# Side chain replacements in a minibinder for NADH-quinone oxidoreductase subunit C

The target is bacterial NADH-quinone oxidoreductase subunit C.

Target sequence: MSEHAAVGKLKQKFADAVLDVVEFRGETTVTVKKEQIVEICNFLKGDLGYNFLCDLCGVDYLGQSPRFMVVYNLYNISLKDRLRIKVPVEESDPAVDTVCTVWATANWHERECWDLMGIAFNNHPDLRRILMPADWEGHPLRKDYPVQGPDREPYQGRLQ

Starting minibinder: SAVEYGTVALNLLLRQLRRNKHNPDIFRALRIIFEYHIREFRRAAGPRSEATIRRALREFRRI

Predicted complex (target, then binder):
Amino acid sequence: MSEHAAVGKLKQKFADAVLDVVEFRGETTVTVKKEQIVEICNFLKGDLGYNFLCDLCGVDYLGQSPRFMVVYNLYNISLKDRLRIKVPVEESDPAVDTVCTVWATANWHERECWDLMGIAFNNHPDLRRILMPADWEGHPLRKDYPVQGPDREPYQGRLQ
Amino acid sequence: SAVEYGTVALNLLLRQLRRNKHNPDIFRALRIIFEYHIREFRRAAGPRSEATIRRALREFRRI
């Protein structure tokens, strides 16, 4: 099987940071150490042409360690190629460096991830809630979030 | 601006709804937040919000 070209270059430059590679149904996913995410993203954009961050989200694997995953969906217009980067994040230190310096669109995605999942983004220029009210307690996308409300009742608080 | 914030909030929530449609508890929480954001967008932006809200509701129905 031929290896995706970006994977080969990532392994060549960041060997110790590449934790796993999965290729499935034409999708390539590379799992990397969080300590190298900014350097890897700069390389992917600047050297390999992944100039669009299409999505950034957090995933909760409650019961596993590391508990969290930050997922970056990238696109290279010139090659018409998608690449997914995953970063495992420990529950005991639920933080990763911002990639706002690489793609400006990361700003609000990272605020969304902080707001809903509780993963912090170090050096983010304005990390604060974006969807939940300022007085909201907790992070509603976490699997252990204590939800007791009926699914038919609207939120009663005021948005900021 | 109220229009910019409301538009971004609805788009972010639609993306989250699509990603979590197979998790009923999370989907329900996101739907409640989505509906509340629609009401707040109308309150904050009045008629300027309506085209965006109609598009957002159409997108929601396709999930």

All structures here are computed, and every effect on binding is a prediction that no experiment has checked.

## L13F and R31V

In the starting design, our first reference, L13 on helix 1 rests against target L131, while R31 on helix 2 has no steady partner. What happens with phenylalanine and valine in their places?

Predicted binding is reduced, and the mutant cannot be placed on the target with confidence. The larger ring may crowd target L131, but either replacement could be responsible.

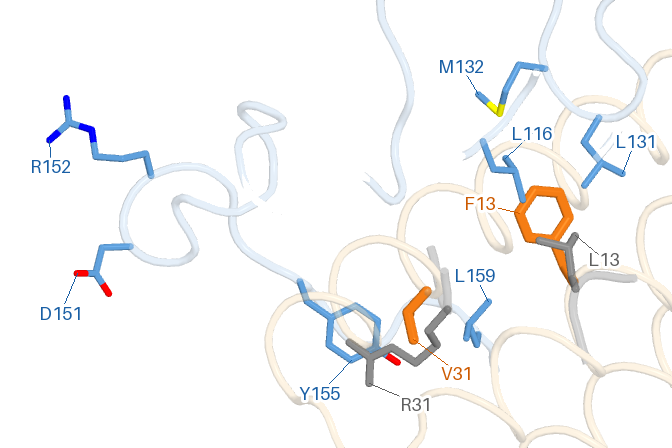
L13F and R31V near target L131, M132 and Y155, with old side chains in gray, new ones in orange and target residues in blue. Only one of the repeated predictions is pictured each time, with dashes for its possible hydrogen bonds; the discussion ignores those that don't recur across predictions.

## L30K and Y36A

On helix 2, binder L30 touches target L141, and binder Y36 lies against target Y155, G157 and L159, hydrogen bonding to the G157 backbone. Can lysine and alanine stand in?

The pair reduces predicted binding and leaves no reliable pose. Putting a charge at a nonpolar contact and removing an aromatic ring are both plausible causes.

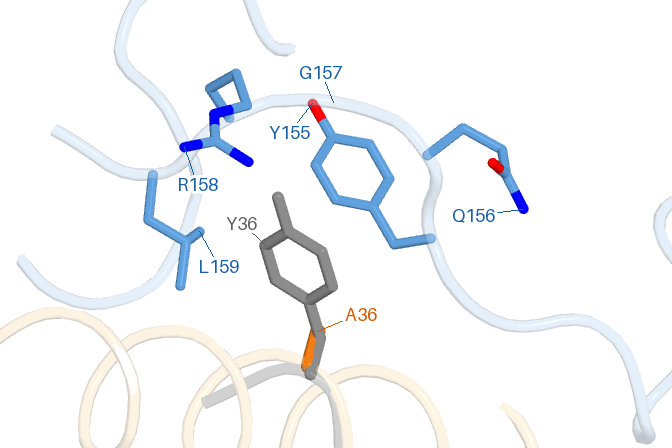
Y36A, with the mutant laid onto the reference pose, beside target Y155, G157 and L159.

## I32K

Binder I32 sits against target D151. Would a lysine suit this acidic neighbor?

Predicted binding is essentially unchanged. K32 forms no lasting contact, which suggests that the isoleucine contributes little in this pose.

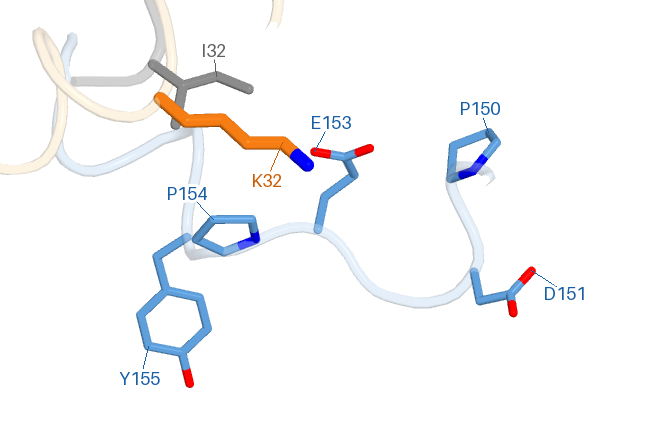
I32K with target D151, E153 and P154.

## N23W

N23, in a binder loop, only grazes target K143. Does a much larger tryptophan make a difference?

It leaves predicted binding about level. W23 also just grazes K143, while the pose shifts and binder L30 loses target L141. The starting design remains the reference.

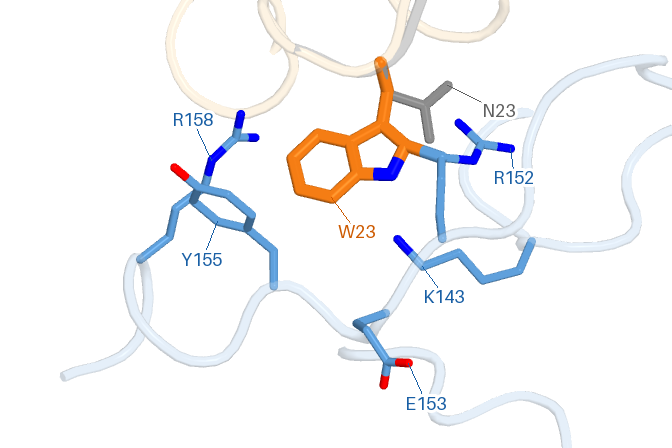
N23W, with the old binder laid onto the new pose, near target K143, R152 and E153.

## L12M and D25T

Binder L12, on helix 1, contacts target E112 and L131, whereas D25, on helix 2, has no consistent partner. How do methionine and threonine fare?

Predicted binding is greatly improved, and this mutant becomes the reference. M12 keeps both contacts and adds target W108 and I130, while T25 meets target V147. Flexible methionine may fit its patch more fully, and threonine probably suits a nonpolar neighbor better than aspartate does. Their contributions cannot be separated.

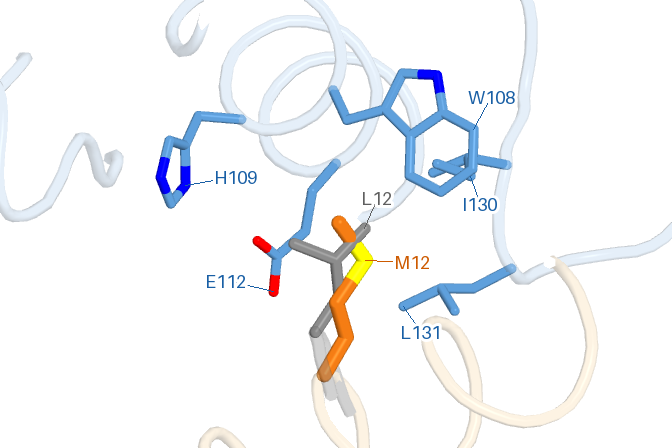
L12M among target W108, E112, I130 and L131.

## I33G

In this reference, I33 on helix 2 presses against target M132 and W136. What follows when glycine removes the side chain?

The replacement improves predicted binding and is carried forward. G33 only skims target L131, M132 and P133, but the pose shifts so that binder A29 meets target W136 and P140, and binder L30 meets target L116. Removing bulk seems to let helix 2 settle more favorably. That apparently outweighs the losses on helix 1: the Y5 hydrogen bond and M12 contact with target I130, and the R15 salt bridge to target D55.

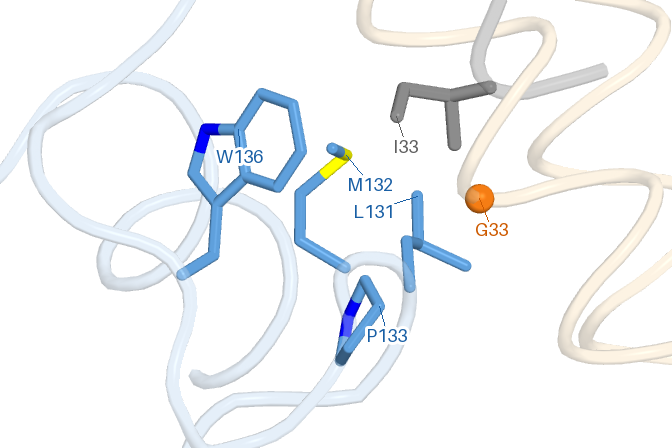
I33G beside target L131, M132, P133 and W136.

## H37F

Binder H37 leans on target L131 and hydrogen bonds to the backbone of I130 and L131. Can phenylalanine's ring do the same job?

Predicted binding drops. F37 makes only glancing contact with those residues, and the likely cost is the hydrogen bonding, which a ring without nitrogens cannot supply.

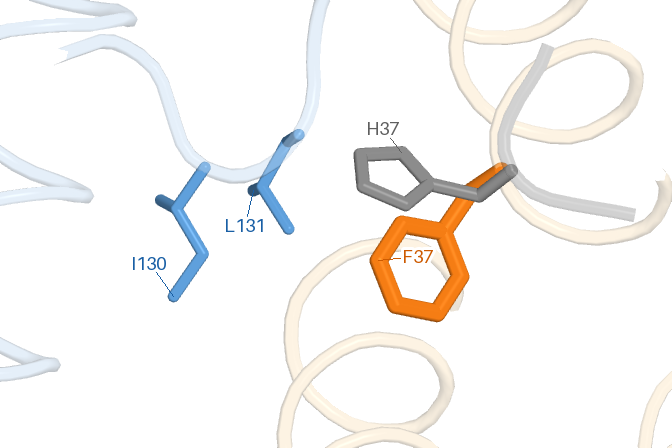
H37F next to target I130 and L131.

## E35K

Binder E35, on helix 2, forms a salt bridge with target R158. What does reversing its charge do?

There is no appreciable change in predicted binding. K35 has no steady partner, so the bridge appears dispensable, as ion pairs exposed to water often are.

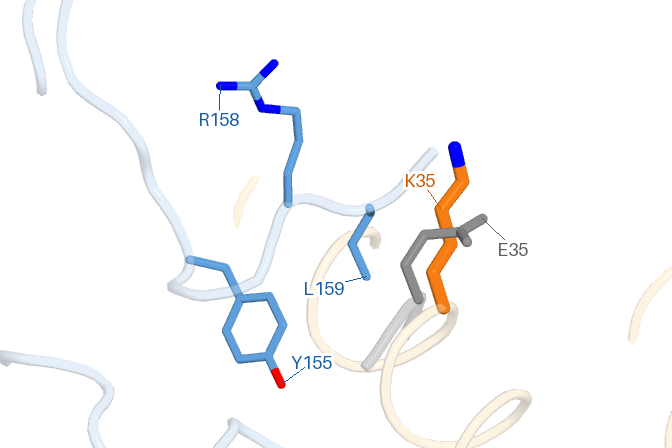
E35K with target Y155, R158 and L159.

## V8Y

On helix 1, V8 touches target W108. How does the larger, more polar tyrosine compare?

Predicted binding holds about steady, so valine stays. Y8 contacts target W108 and I130 and hydrogen bonds to H109 and E112. Meanwhile, binder M12 loses target W108, binder L30 loses target L116, and binder R15 moves its salt bridge from target E112 to D55. Gains and losses may cancel.

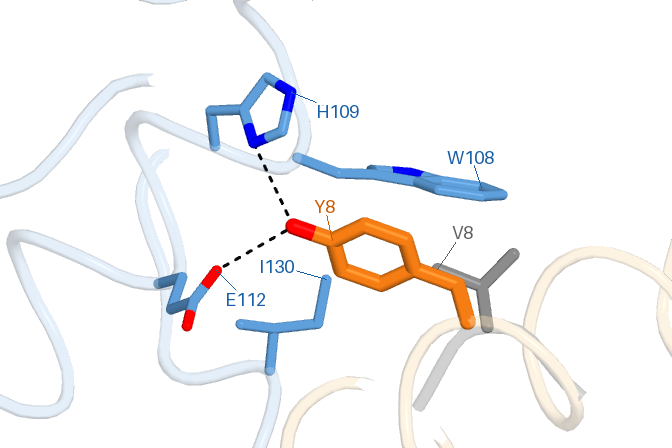
V8Y among target W108, H109, E112 and I130.

## N23D and T25N

Binder N23 now has no stable contact, and binder T25 rests on target Y145 and V147. What comes of aspartate and asparagine here?

The mutant roughly matches the reference in predicted binding. D23 remains unengaged, while N25 keeps V147 and trades Y145 for a hydrogen bond to the target P146 backbone, possibly an even exchange.

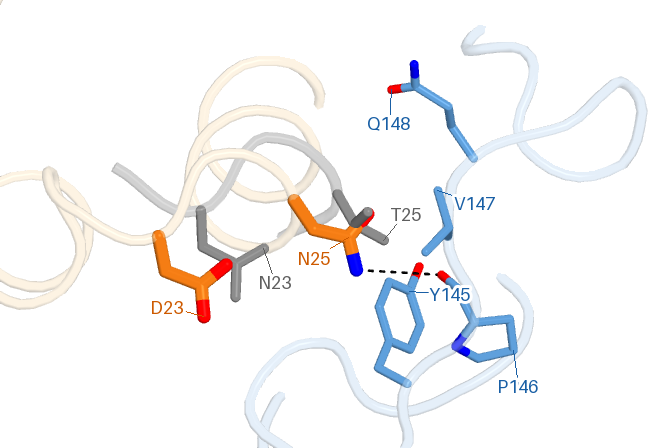
T25N and N23D with target Y145, P146 and V147.

## R28G

R28 on helix 2 brushes target V147 and P154. Does cutting it back to glycine matter?

Predicted binding is much the same. G28 makes only faint contact with target R152 and E153, consistent with a position at the edge of the interface.

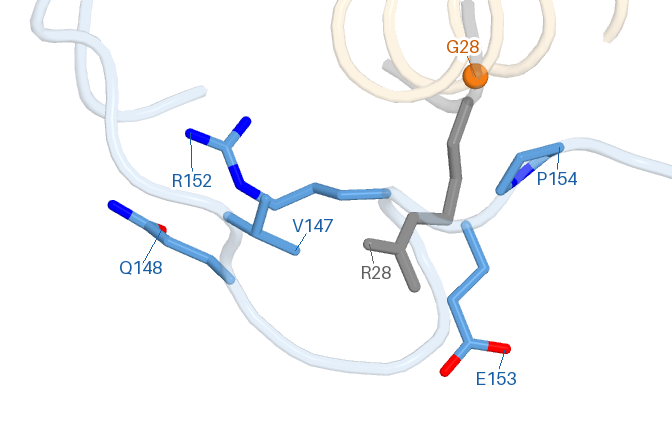
R28G near target V147, R152, E153 and P154.

## L30A and I32V

Binder L30 and I32 lie against target L116 and W136, respectively. What if both get smaller?

Predicted binding is sharply reduced. V32 still reaches W136, but A30 loses touch with the target. That points to the missing leucine as the likelier cause, although neither replacement is tested alone.

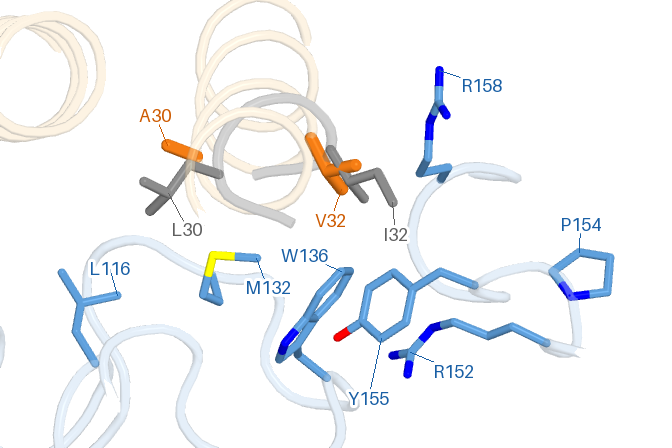
I32V and L30A with target L116, M132 and W136.

## I26V

I26, early in helix 2, contacts target P140 and L141. How does valine, one carbon smaller, perform?

Valine improves predicted binding, making this mutant the reference. V26 touches the same residues only lightly, so the contacts do not explain the gain.

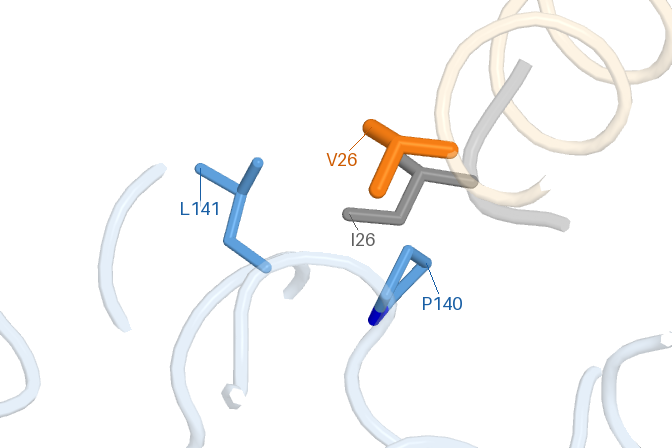
I26V beside target P140 and L141.

## G33L

Binder G33 sits just within reach of target L131, M132 and P133. Would leucine suit these nonpolar neighbors?

Predicted binding falls steeply. L33 does contact L131 and M132, but the pose shifts: binder A29 loses target W136 and P140, and binder T25 loses target Y145. New contacts from binder Y5 and M12 to target I130, and from binder R19 to target C57, evidently do not compensate. Like isoleucine, leucine seems to keep helix 2 from its more favorable position.

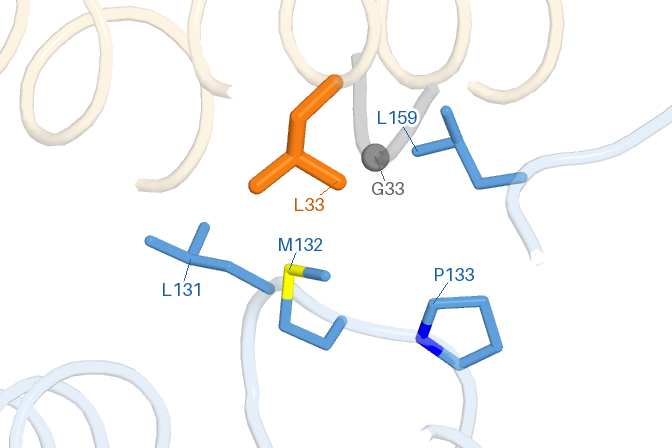
G33L with target L131, M132 and P133.

## R19H and R28T

Binder R19, on helix 1, forms a salt bridge with target D55, while binder R28 has no regular partner. What is the effect of histidine and threonine in their places?

Predicted binding hardly moves. Neither new residue holds a contact, and binder Y5 gains a hydrogen bond to target R111. The bridge may be minor, or the new bond may offset its loss.

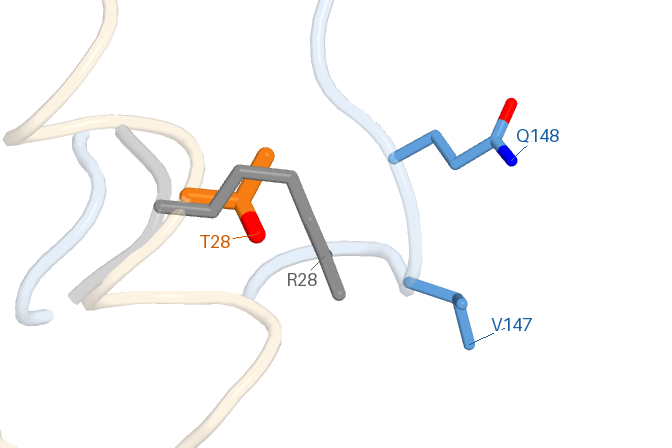
R28T near target V147 and Q148.

## T25S and A29G

On helix 2, T25 touches target Y145, and A29 nestles against target W136 and P140. What happens when each gives up a methyl group?

The result is a large reduction in predicted binding. S25 contacts target V147 and hydrogen bonds to the P146 and V147 backbone, and binder R28 bonds to the backbone of target Q148. However, G29 scarcely reaches target M132 and W136, and binder L30 loses target L116. Glycine may cost both packing and helix stability, though serine could share the blame.

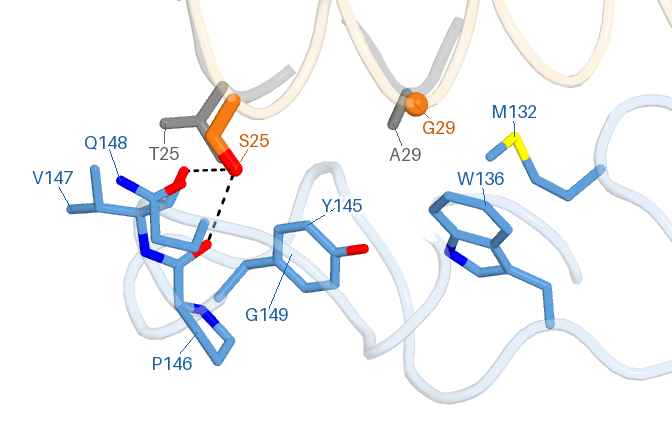
T25S and A29G among target M132, W136, Y145, P146 and V147.

## L12M, D25T, I26V and I33G together

The best design overall carries these four replacements. Its predicted binding is greatly improved over the start, and its interface is modeled with confidence.

Final minibinder: SAVEYGTVALNMLLRQLRRNKHNPTVFRALRIGFEYHIREFRRAAGPRSEATIRRALREFRRI

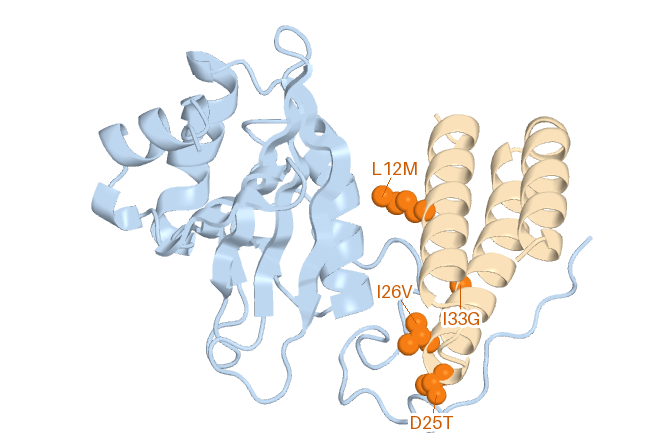
The whole final complex, with the target in pale blue, the binder in pale orange and side chains that differ from the start as orange spheres.

## What this target wants from a binder

The predictions favor nonpolar side chains of well-matched size on both helices. On helix 1, Y5, V8, M12 and L13 cover target W108, I130 and L131, while binder R15 and Q16 make polar contacts with target E112. Methionine at binder position 12 is favored jointly with threonine at 25, beside target Y145.

On helix 2, the models prefer valine over isoleucine at 26, glycine at 33, and a histidine at 37 that can hydrogen bond to the target backbone. Evidence from paired replacements also supports keeping binder A29 against target W136 and P140, binder L30 against target L116, and binder Y36 against target Y155.

Binder positions 19, 23, 28 and 35 tolerate the replacements tried, even where a salt bridge is lost. The predictions argue against bulk at 33 and phenylalanine at 37 and, less directly, against an aromatic ring at 13, glycine at 29, or a small or charged residue at 30.